The target was a YgjP-like metallopeptidase domain-containing protein from unclassified Chloroflexota.

Target sequence: MSLSQRQLMVIIESQKMITVSYSNLQIPVTVWFEERNRLRITVQPDKSIVAKAPLDHSLDEVQAKLEKRASWMAQQLEYFDQYHPILPERQYVSGETHYYLGRQYRLKVMAGSENDVKLIGKYFVLTTTQPENLERKQQILQDWYTRHAKVFIQNRSELFVDRLIELGARKPEIKYRRMNKRWGSCTPSGVITFNTELIKAPTHCIDYVVLHELCHLVHEGHNAKFYHLLDVLMPDWKKRKERLEKVILV

Starting nanobody, numbered sequentially along the chain: EVQLLESGGGEVQPGGSLRLSCAASGFTVSTADMSWYRQAPGKQREWVSTIFDNGNIYYAESVKGRFTISRDNAKNTLYLQMSSLRAEDTAVYYCAKIADDIPTPVPTIDIYDYWGQGTLVTVKP

Co-folded model of the target and the binder:
């Protein structure tokens, strides 16, 4: 990689639209040509598809590579269709299923003098002064998830951080927020953000996301060195990733 | 240990033919997506052809009708049969294996290549 790659990225950025056929579907893809070594395809939650292509790729080459992945694109588009129109909005009523650490719990709503959430057996026991108020119950439970996500994910991160510092990582600054498109992110300066919704996934999936973002402190891109590091530190990471893909978010 | 070793390059007269070979190890050619590229002196690397594991074949416009990509699964080898060669086909030809990475979070695919060392084809003026 050249010393001037960052300087060249400012010069030319072009957008092309192509169409990829799959069965009877015509899948539109927006292609951006920019300075990079890999062709990246992303299916967004709004069902738009973006391909970021290296400057030295021809449009014909991009077309061929996208067509090879057309069934994958169609599956992602179908997933977003099923997820949006089929899954009902949460109502925060007793009997409703909510997830924590990959396990199902049933909500039990109780009137009380204070707002509180406890896990007791197989129940989320939500006590509130306003048991009829949907927005209040939603806020109470979401606050509980956020607080527990911060603590739990921080504790899991500490299992890996020292090892990665030994391998050349800087000490991370870790933040938490709800995210729509990602389980986590890492900036070049070492700021890692984890999606608080991750707390609904099984622990071994949480560990995978945590380690993945921590590995970016050593290798910024998703290159062979990054995946070699991940293979060494967590040999079964592909199985954990596959399990994570089945996590239901509501 | 993906390894790709190209051979079969050399000098040829205009209108002549050559067959390039790419011996592969560390993976099975019949279940992989494979490409040929070329790079003329002082020029950017240029895509030539791709054969996917499902048998679909694509060519750059500049070589359609003149070049044929194929594979021999028993020998684990990729081929490029070149005919009607022209001076502008003079280049170092590279074999490549296409690989996918799936970064988190989904749904994203990164597509990249493992490269061979290249074989020189010279078409005399």
């Amino acid at each position: 990689m050249s010393l001037s790659q960052r300087q060249l990225m400012v010069i030319i950025e072009s957008q092309k639209m192509i169409t990829v056929s799959y069965s009877n579907l015509q899948i539109p893809v927006t292609v951006w040509f920019e300075e990079r070594n890999r062709l990246r395809i992303t299916v967004q939650p709004d069902k738009s598809i973006v391909a970021k292509a290296p400057l030295d790729h021809s449009l014909d080459e991009v077309q061929a590579k996208l067509e090879k992945r057309a069934s994958w694109m169609a599956q992602q588009l179908e997933y977003f269709d099923q997820y949006h129109p089929i899954l009902p909005e949460r109502q925060y009523v007793s009997g409703e299923t909510h997830y924590y650490l990959g396990r199902q719990y049933r909500l039990k709503v109780m009137a009380g003098s204070e707002n509180d959430v406890k896990l007791i057996g197989k129940y989320f026991v939500l006590t509130t002064t306003q048991p009829e108020n949907l927005e209040r119950k939603q806020q109470i439970l979401q606050d509980w998830y956020t607080r527990h996500a911060k603590v739990f994910i921080q504790n899991r991160s500490e299992l890996f951080v020292d090892r990665l510092i030994e391998l050349g990582a800087r000490k991370p600054e870790i933040k938490y927020r709800r995210m729509n498109k990602r389980w986590g992110s890492c900036t070049p300066s070492g700021v890692i953000t984890f999606n608080t919704e991750l707390i609904k996934a099984p622990t071994h999936c949480i560990d995978y996301v945590v380690l993945h973002e921590l590995c970016h402190l050593v290798h910024e891109g998703h290159n062979a060195k990054f995946y070699h590091l991940l293979d060494v530190l967590m040999p079964d990471w592909k199985k954990r990733k596959e399990r994570l893909e089945k996590v239901i978010l509501v | 240990e993906v390894q790709l070793l190209e051979s079969g390059g050399g000098e040829v007269q205009p209108g002549g033919s050559l067959r390039l070979s790419c011996a592969a190890s560390g993976f099975t050619v019949s279940t992989a997506d494979m490409s040929w590229y070329r790079q003329a002196p002082g020029k950017q690397r240029e895509w030539v052809s791709t054969i996917f594991d499902n048998g679909n074949i694509y060519y750059a416009e500049s070589v359609k009708g003149r070049f044929t990509i194929s594979r021999d699964n028993a020998k684990n080898t990729l081929y490029l049969q070149m005919s009607s060669l022209r001076a502008e086909d003079t280049a170092v030809y590279y074999c490549a294996k296409i690989a996918d990475d799936i970064p988190t979070p989904v749904p994203t695919i990164d597509i990249y290549d493992y490269w061979g060392q290249g074989t020189l084809v010279t078409v005399k003026p």

All structures and binding changes described here were predicted by computation rather than observed in experiments.

The first design combined p.Asp33Asn in the binder's CDR1 with p.Asp101Arg in CDR3, and it greatly underperformed the starting baseline in silico. The aspartates had formed salt bridges with target Lys68 and Arg38, respectively. No reliable binding geometry emerged, but removing one negative charge and reversing another probably spoiled the match to these basic residues.

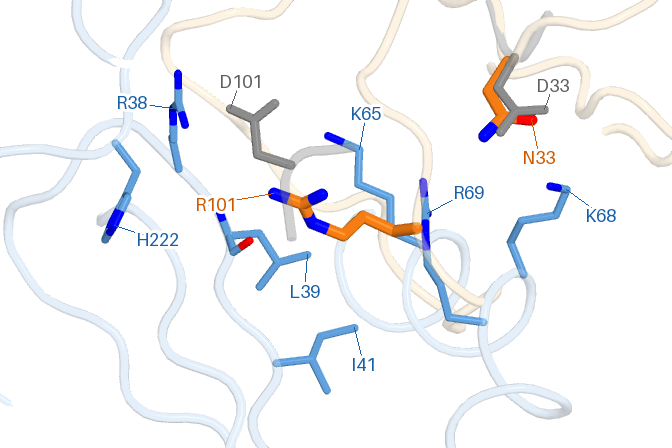
The p.Asp33Asn and p.Asp101Arg variant laid onto the earlier pose, with old side chains gray, new ones orange, and target residues, including Arg38 and Lys68, blue. Each close-up shows one of several predicted models, with close polar atoms joined by dashes; the text goes by what most predictions agree on, which may be fewer bonds.

With p.Pro107Arg in CDR3, the next design underperformed the baseline in silico. Proline had made a backbone hydrogen bond with target Val43 and rested against Val43, Trp72, Gln76 and Phe80. Arginine kept that bond, hydrogen-bonded to Gln76 and reached Tyr79 and Glu245, but gave up the packing against Val43 and Trp72. Here, the gains apparently did not cover the losses.

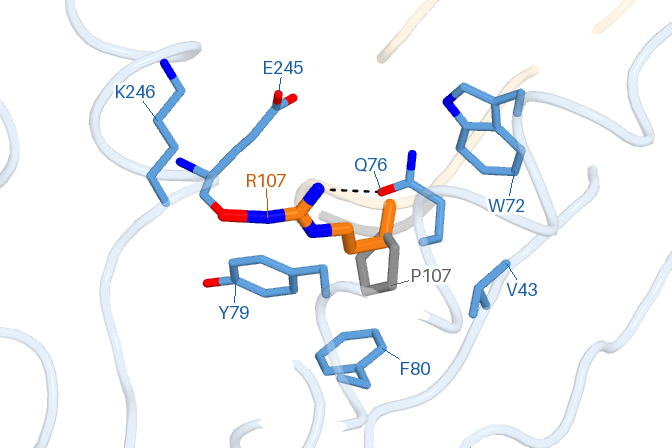
The p.Pro107Arg replacement among target Val43, Trp72, Gln76, Tyr79, Phe80 and Glu245.

The CDR3 replacement p.Thr108Met underperformed in silico by a wide margin. Threonine had lain against target Arg40 and hydrogen-bonded to Thr42. Methionine lacks threonine's hydroxyl, but without a trustworthy model of the complex, the cause remained open.

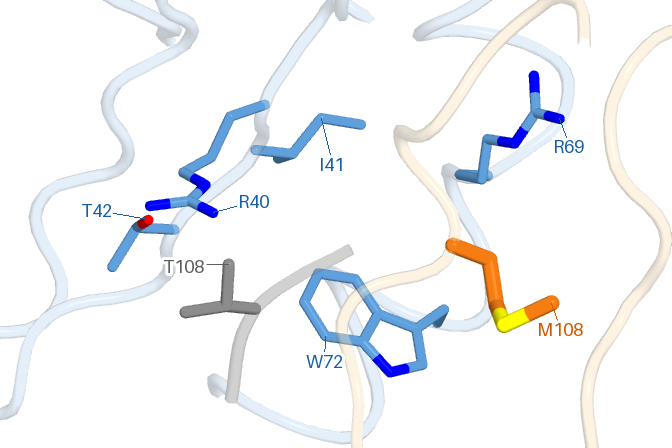
The p.Thr108Met variant laid onto the earlier pose, near target Arg40 and Thr42.

In CDR2, p.Phe52Gln also left the design underperforming heavily in silico. Phenylalanine had covered Ala64 and Lys68 on a target helix. The variant could not be placed with confidence; polar, flexible glutamine was plausibly a poor substitute for that nonpolar ring.

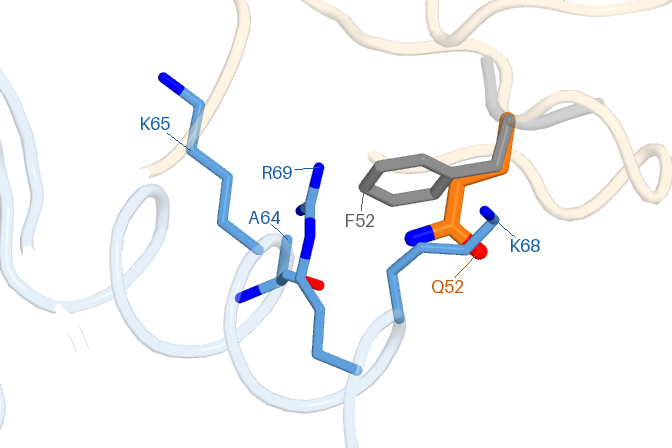
The p.Phe52Gln variant laid onto the earlier pose, beside target Ala64 and Lys68.

A design pairing p.Asp100Arg and p.Val106Lys in CDR3 greatly underperformed the baseline in silico. Aspartate had formed a salt bridge with target Arg69, while valine had only grazed target Lys181. No convincing complex was predicted. Added positive charge near basic residues may have been repulsive, though neither replacement could be blamed individually.

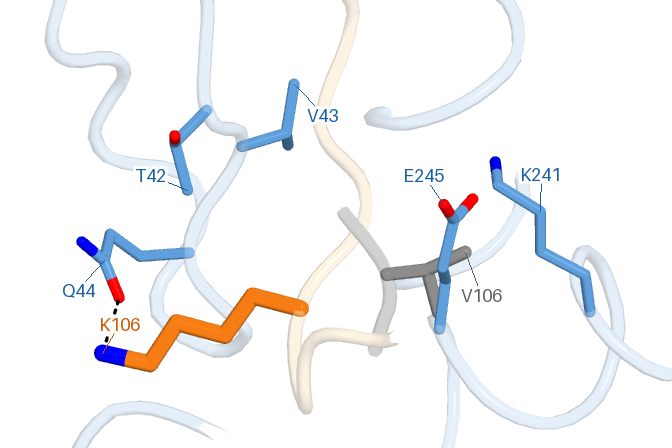
The p.Val106Lys replacement with target Thr42, Val43, Gln44, Lys241 and Glu245.

Next came p.Ile111Asn in CDR3, which underperformed severely in silico. Isoleucine had joined target strand residue Leu39 through a backbone hydrogen bond and nestled among Leu39, Ile41, Lys65 and Arg69. The new arrangement was uncertain, but a small amide probably suited those hydrocarbon surfaces poorly.

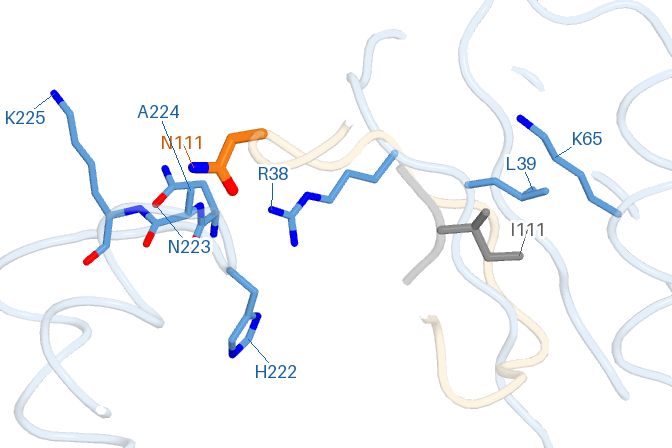
The p.Ile111Asn variant laid onto the earlier pose, with target Arg38, Leu39 and Lys65.

The CDR2 design carrying p.Phe52Tyr underperformed the baseline substantially in silico and yielded no dependable pose. Tyrosine retained the ring that had met target Ala64 and Lys68, adding only a hydroxyl. Together with the glutamine result, this suggested that the site disfavored added polarity or required phenylalanine's exact fit.

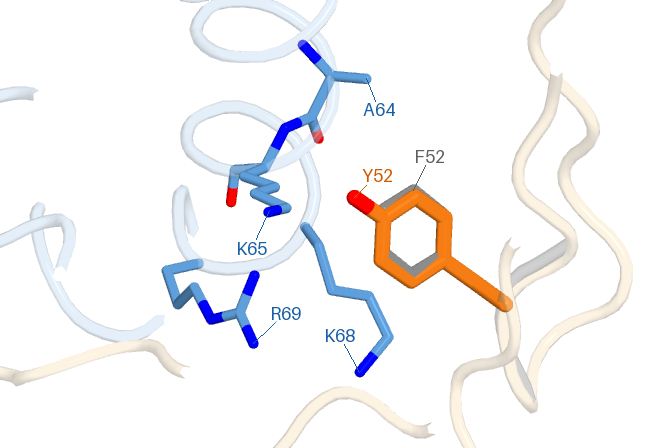
The p.Phe52Tyr variant laid onto the earlier pose, beside target Ala64 and Lys68.

Made together, p.Asp53Ile in CDR2 and p.Ile111Leu in CDR3 greatly underperformed in silico, leaving the binder's placement unresolved. The first removed the charge that had paired with target Lys68. The second shifted the branch point of a side chain fitted against target Leu39 and Ile41. Either or both could have been responsible.

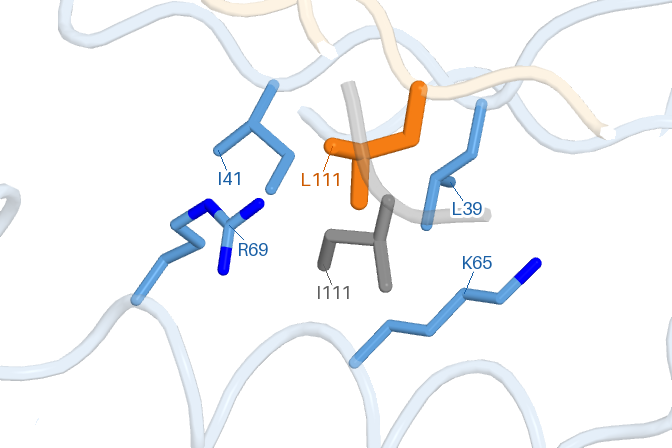
The p.Ile111Leu replacement among target Leu39, Ile41, Lys65 and Arg69.

With p.Thr108Trp in CDR3, the design underperformed sharply in silico. A large, rigid ring may have been hard to accommodate where threonine had met target Arg40 and Thr42, although no reliable complex was available to show this.

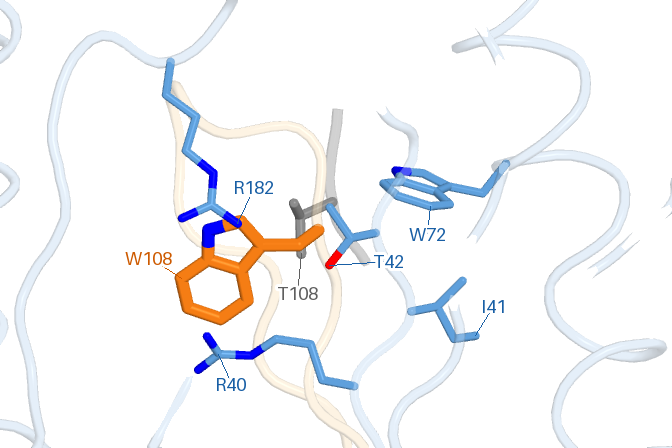
The p.Thr108Trp replacement near target Arg40, Thr42 and Arg182.

Another CDR3 replacement, p.Tyr112His, underperformed in silico, so the starting nanobody remained the baseline. Histidine leaned on target Arg38 as tyrosine had, but binder Asp110 lost its salt bridge to that arginine. The larger tyrosine ring may have helped hold Arg38 in position for its other partner.

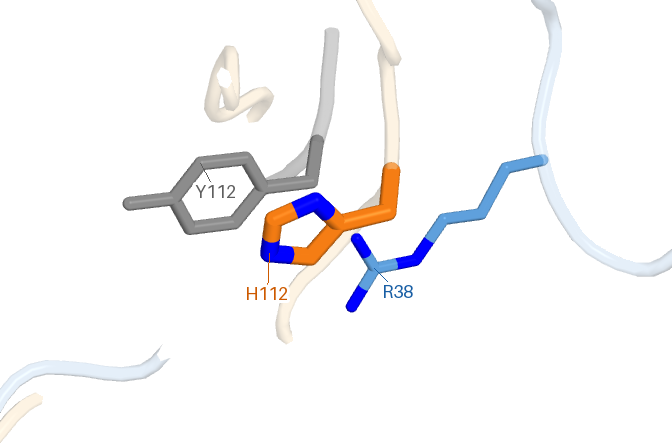
The p.Tyr112His replacement beside target Arg38.

The design combining p.Asp100Glu and p.Thr108Met in CDR3 outperformed the baseline in silico, and both replacements were carried forward. Glutamate preserved the salt bridge with target Arg69. Methionine stayed against target Arg40 but lost the hydrogen bond to Thr42. Since methionine alone had fared so poorly, glutamate's longer reach perhaps let the loop accommodate it. Glutamate was never tried alone, and the contacts did not explain the gain.

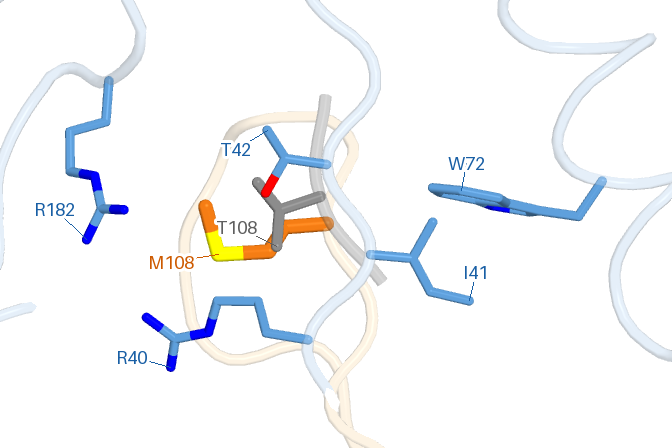
The p.Thr108Met replacement near target Arg40, Thr42 and Arg182.

Added to this baseline, p.Pro103Tyr in CDR3 outperformed it in silico and was retained. Proline had rested against target His222, whereas tyrosine only brushed target Arg38 and Arg40. Such light contact hardly accounted for the result; releasing proline's backbone constraint may have let the loop settle more favorably.

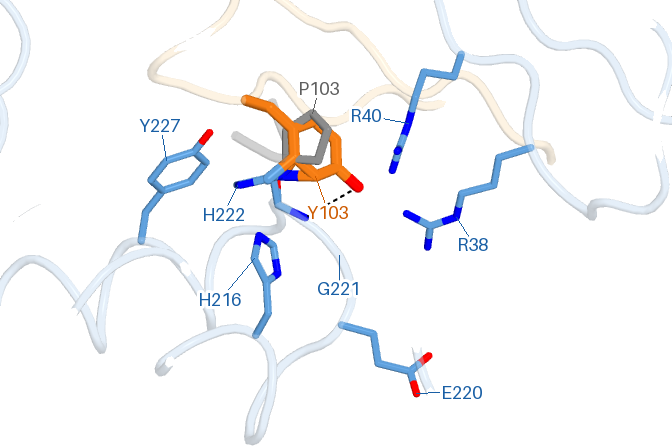
The p.Pro103Tyr replacement with target Arg38, Arg40 and His222.

The CDR3 replacement p.Val106Arg greatly underperformed the updated baseline in silico and was dropped. Valine had no persistent target contact in that baseline, and the variant had no credible pose, so lost contacts offered no explanation. As with the earlier lysine, a long, positive side chain may have been unwelcome near basic target residues.

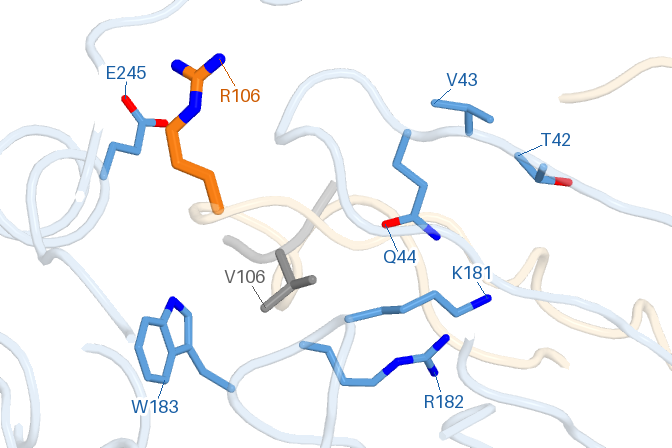
The p.Val106Arg replacement with target Lys181, Arg182 and Trp183.

Tried again on the current baseline, p.Pro107Arg in CDR3 outperformed it in silico and was kept. Arginine again preserved the backbone bond to target Val43, hydrogen-bonded to Gln76 and lay against Tyr79 and Phe80, giving up proline's packing against Val43 and Trp72. This time it also formed a salt bridge with target Glu245, while binder Met108 lost a contact with target Thr42. The intervening replacements may have positioned the loop for that charge pair, which would explain the reversed outcome.

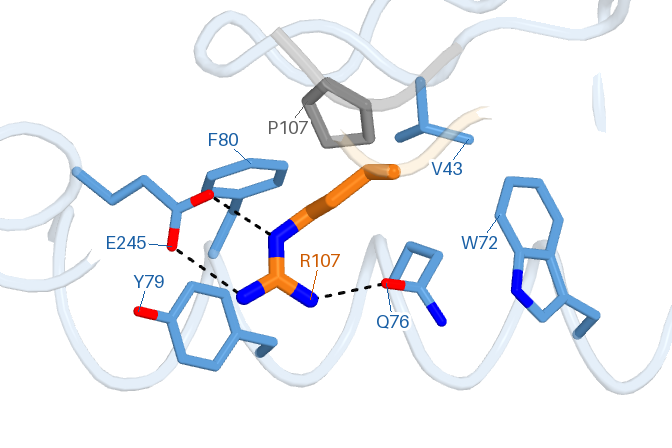
The p.Pro107Arg replacement among target Val43, Gln76, Tyr79, Phe80 and Glu245.

The best design overall carried p.Asp100Glu, p.Pro103Tyr, p.Pro107Arg and p.Thr108Met. It far outperformed the starting nanobody in silico, and its interface was predicted with confidence.

Final sequence: EVQLLESGGGEVQPGGSLRLSCAASGFTVSTADMSWYRQAPGKQREWVSTIFDNGNIYYAESVKGRFTISRDNAKNTLYLQMSSLRAEDTAVYYCAKIAEDIYTPVRMIDIYDYWGQGTLVTVKP

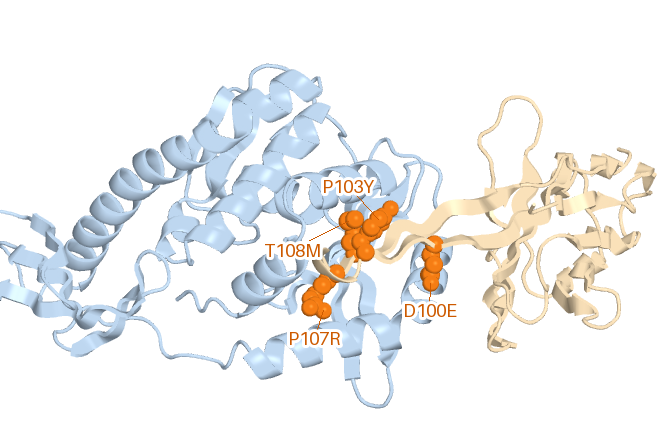
The whole final complex, with the target pale blue, the binder pale orange and side chains that differ from the start as orange spheres.

The predictions favored a binder whose CDR3 ran along a target strand, with backbone bonds from binder positions 107, 109 and 111 to target Val43, Ile41 and Leu39. Acidic binder side chains met the target's basic ones: Asp33 and Asp53 paired with Lys68, Glu100 with Arg69, Asp101 with Arg38, Asp110 with Arg38 and Arg40, and Asp113 with Lys65. The binder's framework residues Tyr37, Arg45 and Trp47 extended the interface around target Glu61.

For packing, the predictions preferred binder Phe52, Ile111 and Tyr112 to the alternatives tried. They also favored tyrosine over proline at 103, methionine at 108 when accompanied by Glu100, and arginine at 107 when it could pair with target Glu245. They disfavored added polarity at binder positions 52 and 111, tryptophan at 108, positive charge at 106, and designs that removed or reversed the acidic charges.